User: The target is a homeodomain phBC6A51-type domain-containing protein: MGKEKTTKTTLKKEQFLEALEKSMGIVSQATKKVGIDRTTPYRWAREDKEFKQKVEEIQNVVLDFAETKLYNLVDSGNPSATIFLLKTKGKHRGYVERQEIVGADGKDIDINIEVIHTNKD

The starting minibinder is: SSEDEERRRAQREIREIARELLRIAPRIRRLQRELDEAFDDDGGVDEEEADRLIDELDYAQTRLVRLIIKLIEALEEMAQ

The two are predicted to dock like this:
């Protein structure tokens, strides 16, 4: 019973994490896509430290950008010199990505950002 | 010139968006901490408080994403 429930729960956790990435960290959109209650990921995060860490990694990309690098972008007056990319931590140089954000009403948030202002190369 | 005015307008818009992002991001982190603290050691939670915090988190997370989208649009406008 508990072992079978744990295996099913593990599959749902992975589906949720994938949906969370595509929703840019919006938990309610991810739970809706997976078909779980909106409180469930928060219960999982308390019980499962690995799951909590994965959620934090996804959400921290957006939060860290907002708290640190965007402020520097505003102060520099040259936003093209600072590149932000919510999905790619390893694509900091020579960014050329396509933007596919269509309708931010929760249908499909899949951000591919194309910023053609290479700096530091 | 007209191009200079458009570029300056985009820069002002980017600054406004960044200021909102700077306010919202700490609020999300604070709400996440408050929600985590609302659970006891056995995983029980005050359901009314959790629902309230989750509502606030959902709103703030959605606003954050919308601000990111507006920022991308403003950056594209400035790059032209």
């Amino acid at each position: 019973m508990g072992k079978e429930k744990t295996t099913k729960t593990t599959l749902k956790k992975e589906q949720f994490l994938e949906a969370l990435e595509k929703s840019m960290g919006i938990v309610s959109q991810a739970t809706k896509k997976v078909g779980i209650d909106r409180t469930t990921p928060y219960r999982w995060a308390r019980e499962d430290k690995e799951f909590k860490q994965k959620v934090e990694e996804i959400q921290n990309v957006v939060l860290d950008f907002a708290e640190t690098k965007l402020y520097n972008l505003v102060d520099s007056g040259n936003p093209s010199a600072t590149i932000f990319l919510l999905k790619t931590k390893g694509k900091h140089r020579g960014y050329v990505e396509r933007q596919e954000i269509v309708g931010a009403d929760g249908k499909d948030i899949d951000i591919n950002i194309e910023v053609i202002h290479t700096n530091k190369d | 010139s007209s191009e200079d005015e458009e570029r300056r307008r985009a820069q002002r818009e980017i600054r406004e968006i960044a200021r909102e992002l700077l306010r919202i991001a700490p609020r999300i982190r604070r709400l996440q901490r408050e929600l985590d603290e609302a659970f006891d050691d056995d995983g029980g939670v005050d359901e009314e408080e959790a629902d309230r915090l989750i509502d606030e988190l959902d709103y703030a997370q959605t606003r954050l994403v919308r601000l990111i989208i507006k920022l991308i649009e403003a950056l594209e406008e400035m790059a032209q």

Where do they meet?

Model: The binder's two helices cover a hydrophobic stretch including target M24, I26, V62, L63 and L70. Their connecting loop and nearby helical turns meet target Y42 and three arginines, R38, R43 and R46. All structures and binding effects here are computed, not measured.

User: Is the binder mutation D40->W bad news for binding?

Model: No, it is predicted to be neither good nor bad. The loop aspartate has a backbone hydrogen bond with target R46, which tryptophan only grazes, so that bond appears dispensable.

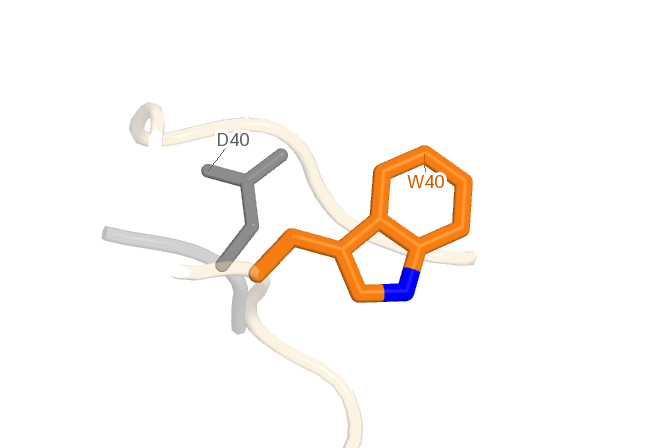
D40->W, with the old side chain in gray overlaid on the new pose and the new one in orange; target residues, otherwise blue, are too distant to appear. Here and below, any dashes link polar atoms that lie close in one sampled model; some don't hold up in repeat predictions, and the text doesn't count them.

User: Evaluate D36->N with L75->I against the starting design.

Model: It probably matches it. In helix 1, neutral N36 keeps the backbone hydrogen bond to target R46 but loses the salt bridge. In helix 2, I75 gives up leucine's contact with target P79.

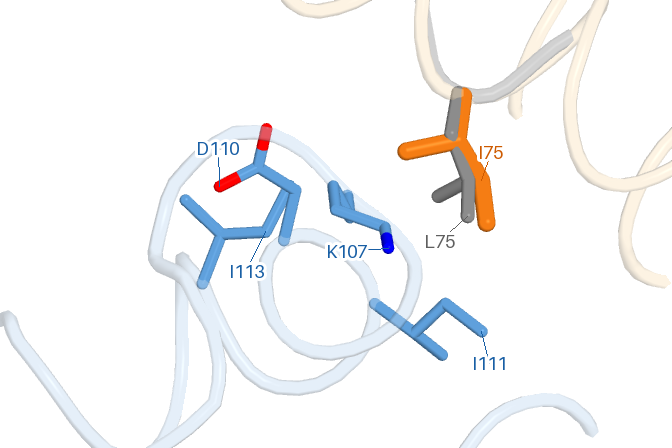
L75->I, overlaid on the new pose, with target K107, D110, I111 and I113.

User: Would R15->W with L75->Y be preferred?

Model: No, neither design is predicted to bind better. W15 in helix 1 rests against target V74, which arginine only brushed, while Y75 trades target P79 for T82. The binder shifts, and its A18 loses target V74, so the changes may cancel.

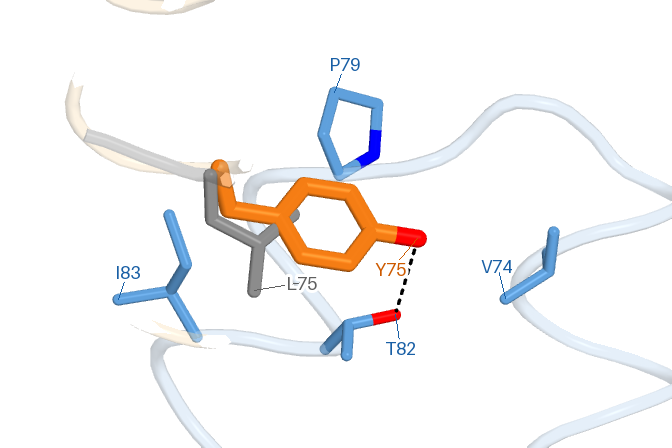
L75->Y, overlaid on the new pose, with target V74, P79, T82 and I83.

User: Rate I14->M, D40->Q and Q61->T together: helps, hurts, or neutral?

Model: Neutral, by prediction. Q61 in helix 2 lies against target I26 and hydrogen-bonds to the target V27 backbone; shorter threonine hardly reaches that patch. Q40 loses target R46, and position 14 stays peripheral. A new hydrogen bond from binder D58 to target S28 may compensate.

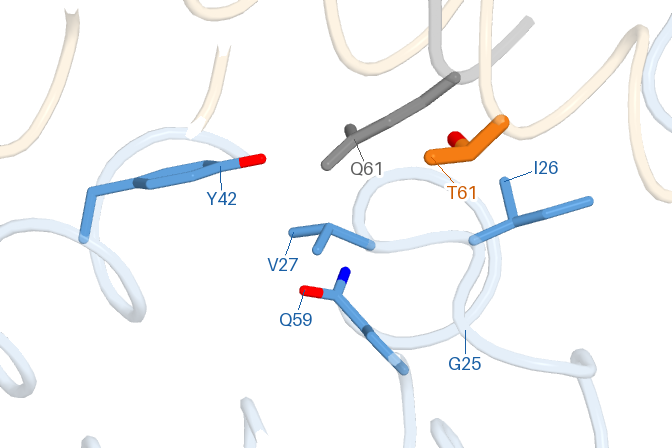
Q61->T with target G25, I26, V27, Y42 and Q59.

User: Is R29->K bad news?

Model: No, predicted binding is about the same. R29 in helix 1 hydrogen-bonds to target N60 and forms salt bridges with target D64 and E67. Lysine keeps the charge but finds no lasting partner. The contacts don't explain why this is tolerated.

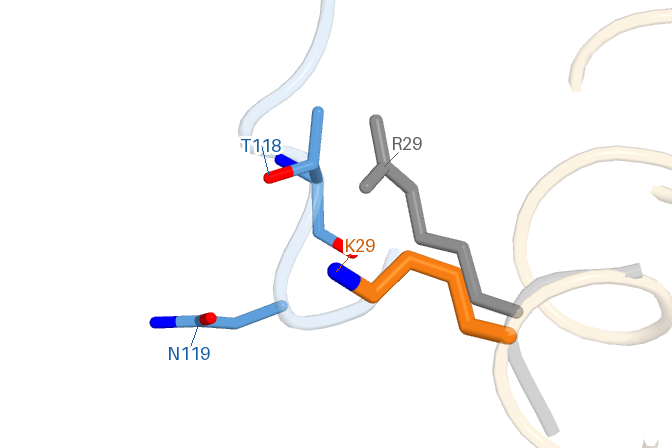
R29->K, overlaid on the new pose, with target T118 and N119.

User: How does V65->F compare with the best design so far?

Model: It probably underperforms. Both side chains sit against target M24 and I26 from helix 2, so the contacts give no clear cause. The ring may be too bulky for a space that suits valine.

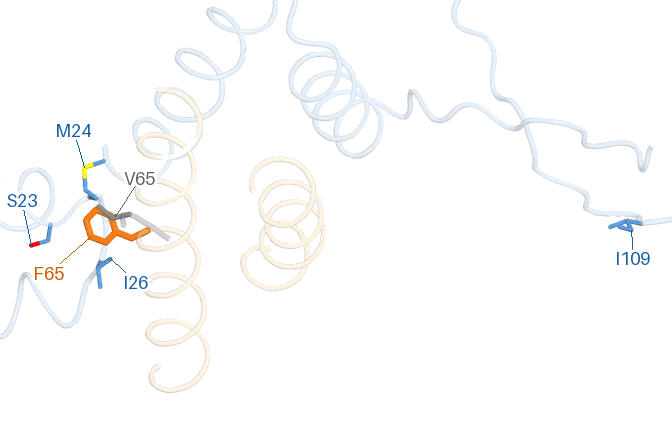
V65->F with target S23, M24, I26 and I109.

User: Would Q61->T, L71->F and M78->H be preferred?

Model: No, the starting design is predicted to bind better. Along helix 2, T61 keeps target I26 but loses the bond to target V27, F71 still meets target L70, and H78 lets go of target P79. Q61->T was tolerated in another combination, and no single mutation can be blamed.

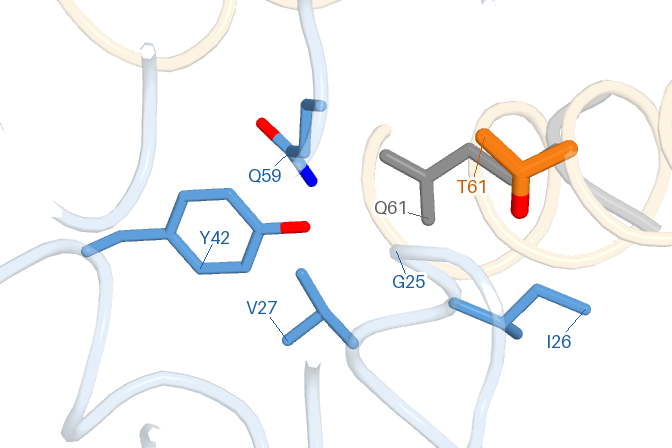
Q61->T with target G25, I26, V27, Y42 and Q59.

User: Rate L21->K.

Model: Neutral in the model. Leucine in helix 1 touches target L70, whereas lysine meets target L63 with the binder docked differently. That rearrangement makes this weak evidence that the original interface accepts a charge here.

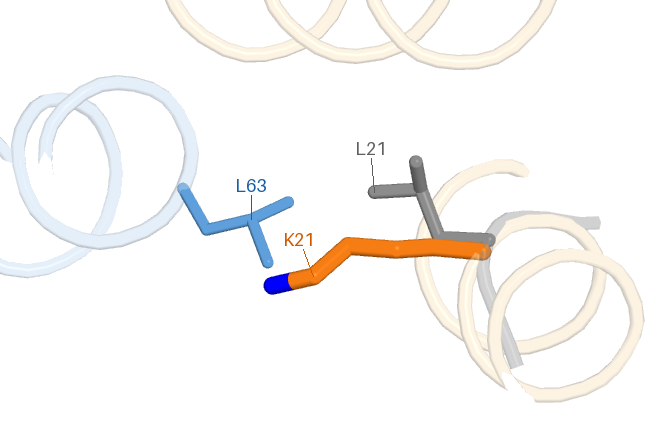
L21->K, overlaid on the new pose, with target L63.

User: Are F39->M, D40->E and Q61->L bad news together?

Model: No, little change is expected. In the loop, flexible M39 preserves phenylalanine's packing against target Y42, R43 and R46, and adds a backbone hydrogen bond to that last arginine. This may offset binder D36 and E40 losing it. L61 cannot form glutamine's side-chain hydrogen bond and only skims the target.

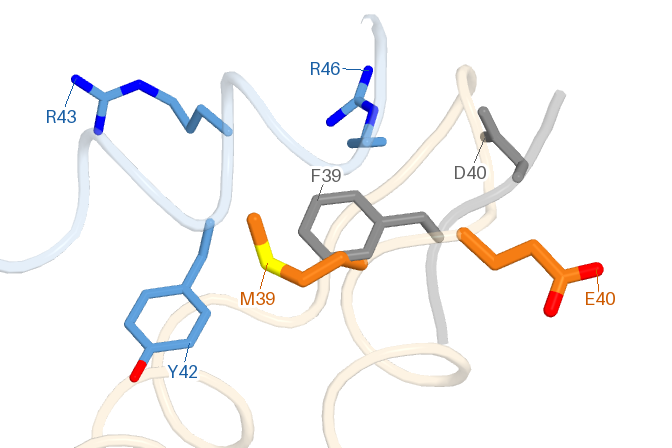
F39->M and D40->E with target Y42, R43 and R46.

User: Evaluate L75->F.

Model: It probably matches the starting design. Position 75 moves from target P79 to L73, and binder D36 loses its bonds to target R46. Three different replacements at 75 have now been tolerated, suggesting a permissive position.

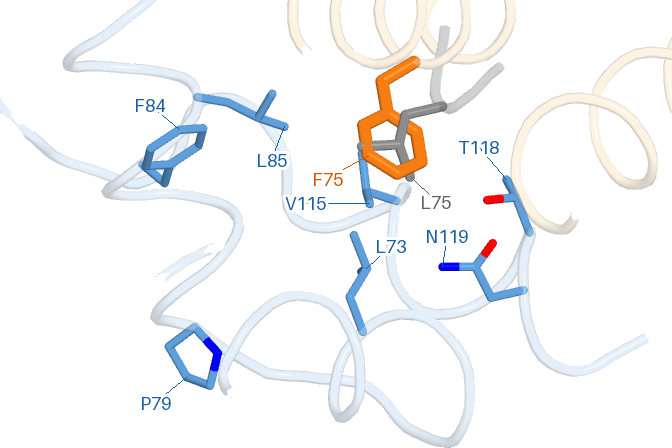
L75->F with target residues including L73, P79, F84 and L85.

User: Would L64->Y, L71->F and I72->N be preferred?

Model: No, neither design has a predicted edge. In helix 2, L64 touches target V62; tyrosine adds a hydrogen bond to its backbone and reaches target L63 and A66. F71 extends from target L70 to F65 and L73, while N72 loses a marginal contact. Losses elsewhere, including binder L22 against target E67, may balance these gains.

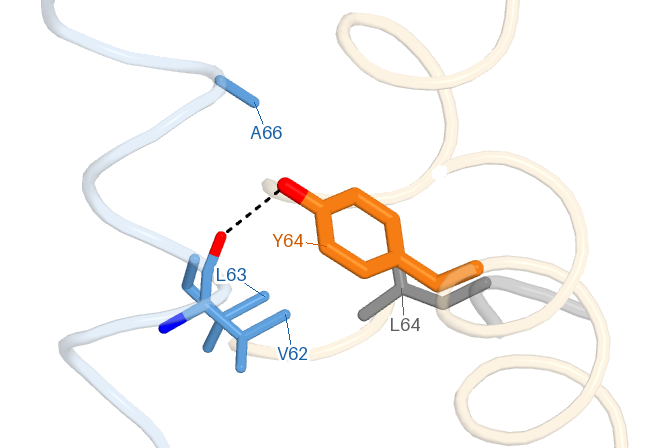
L64->Y with target V62, L63 and A66.

User: Rate I54->T.

Model: It is predicted to hurt. I54 in helix 2 nestles against target R38, T39 and Y42, which smaller, polar threonine scarcely reaches. This spot seems to need hydrophobic bulk. The starting design remains the best design so far.

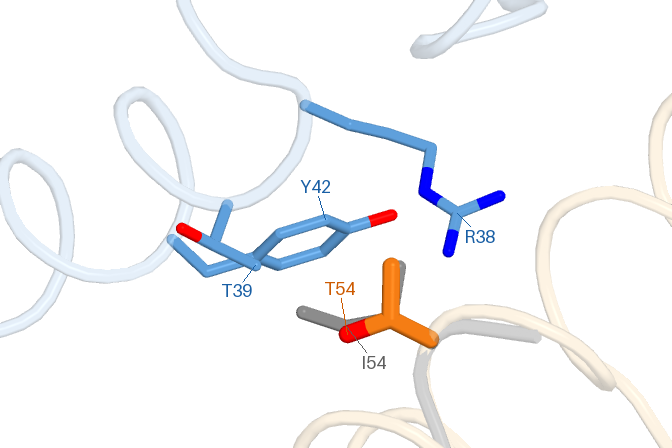
I54->T, overlaid on the new pose, with target R38, T39 and Y42.

User: Are L22->M, I54->L and I72->N bad news?

Model: No, they are good news for predicted binding, and all three carry forward. M22 in helix 1 keeps target Y71 and exchanges target E67 for L70, a more natural hydrophobic partner. L54 retains target R38 and Y42 but not T39, and N72 has no stable contact. The binder shifts, bringing its R19 against target V74 and its P26 against target E67. This step cannot separate the mutations' contributions.

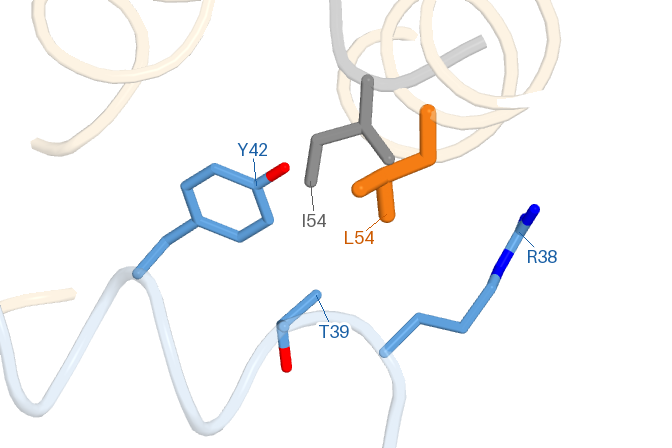
I54->L with target R38, T39 and Y42.

User: Evaluate E47->Y, L57->I and R66->K against that new design.

Model: They probably match it and are not kept. All lie in helix 2 with little hold on the target. Y47 gains a glancing contact with target R43, position 57 still grazes target Y42, and position 66 stays unengaged.

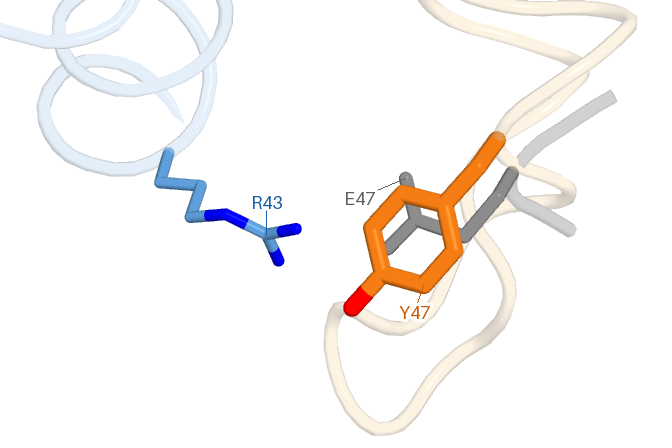
E47->Y with target R43.

User: Would G44->E be preferred?

Model: No, neither is expected to bind better. This loop position only brushes target R43 either way. Placing an acid near an arginine does not guarantee a salt bridge.

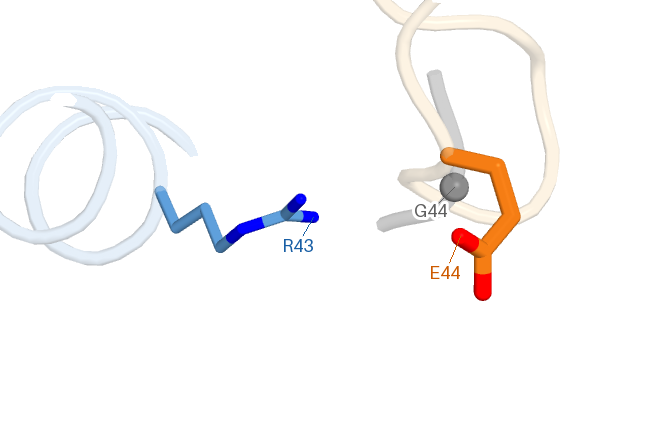
G44->E with target R43.

User: Rate F39->I.

Model: It hurts, in the prediction. Phenylalanine spans target Y42, R43 and R46; isoleucine packs against only the tyrosine. It gains a backbone hydrogen bond to target R46, but that arginine loses its salt bridge with binder D36 and its bond with binder D40. Since methionine was tolerated in combination, reach may matter more than aromaticity.

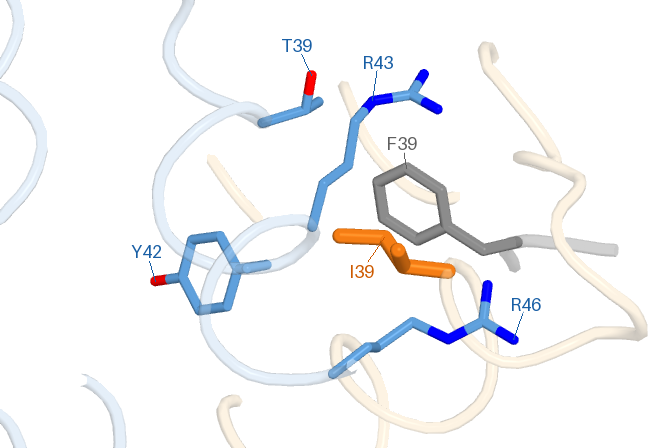
F39->I with target T39, Y42, R43 and R46.

User: Is L35->I bad news?

Model: No, it is predicted to be good news and joins the best design so far. Both isomers contact target Y42 from helix 1, and isoleucine's branching may fit better. Binder Q61 gains a hydrogen bond to the target G25 backbone, but that also appeared in steps without improvement, so it is not a sufficient explanation.

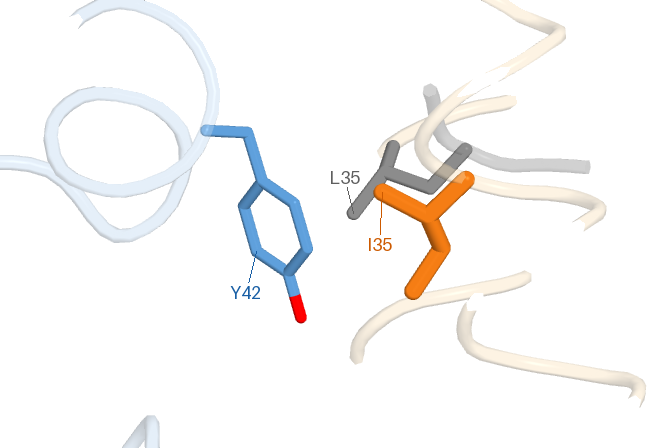
L35->I with target Y42.

User: Evaluate E76->Q.

Model: It probably matches the best design so far and is not kept. Neither side chain engages the target from this helix 2 position, and removing the charge alters no contacts.

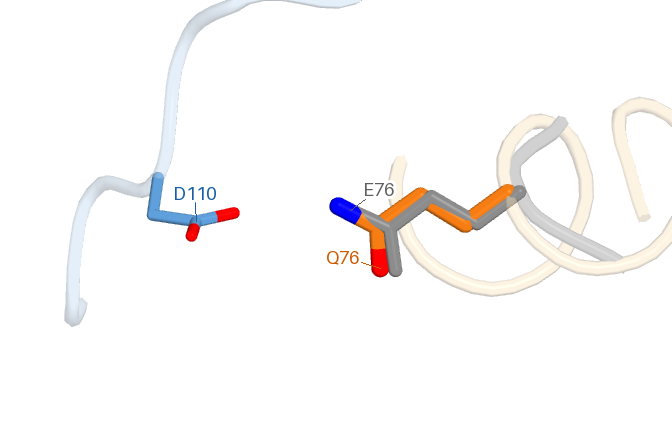
E76->Q, overlaid on the new pose, with target D110.

User: Would A18->L with L64->Y be preferred?

Model: Yes, it is predicted to bind better, and both are kept. In helix 1, the larger L18 meets target A66, where alanine met target L70. Y64 keeps leucine's contact with target V62, adds target L63, and hydrogen-bonds to both backbones. The binder shifts, and its Q61 gains a bond to target Q59 while its R29 loses the salt bridge to target E67. L64->Y was also part of a neutral combination, so it cannot take sole credit.

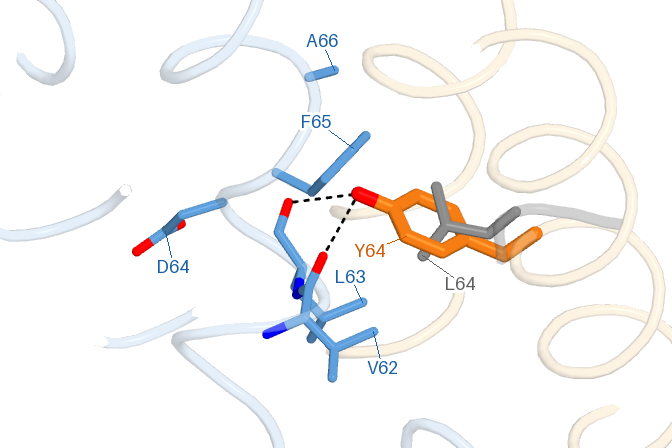
L64->Y with target V62, L63, D64, F65 and A66.

User: Which design is best overall?

Model: The one carrying A18->L, L22->M, L35->I, I54->L, L64->Y and I72->N, which is predicted to bind far better than the start: SSEDEERRRAQREIREILRELMRIAPRIRRLQREIDEAFDDDGGVDEEEADRLLDELDYAQTRYVRLIIKLNEALEEMAQ

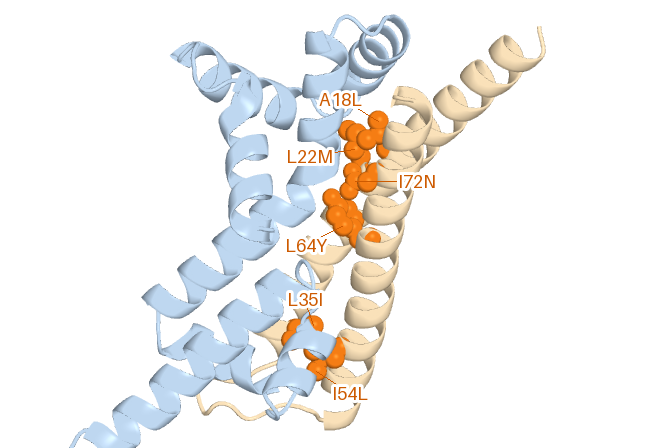
The final complex, with the target pale blue, the binder pale orange and the mutated side chains as orange spheres.

User: What does this target want from a binder?

Model: The predictions favor well-fitted hydrophobic side chains around target Y42: isoleucine at binder position 35, leucine or isoleucine at 54, and a residue such as phenylalanine at 39 that also reaches target R43 and R46. Along target V62, L63 and A66, they favor binder L18 together with Y64, which combines packing with hydrogen bonds to the backbone. Compact binder V65 suits target M24 and I26.

Polar contacts complete the modelled interface. Binder Q61 bonds to the backbone of target G25 and V27, binder D51 and D55 pair with target R38, and binder R29 pairs with target D64, although replacements at 29 and 61 can be tolerated. Changes at binder positions 40, 44, 75 and 76 bring no predicted gain.

In the binder, the predictions argue against a small polar residue at 54, a shorter branched one at 39, a bulky ring at 65, and the combination of Q61->T, L71->F and M78->H.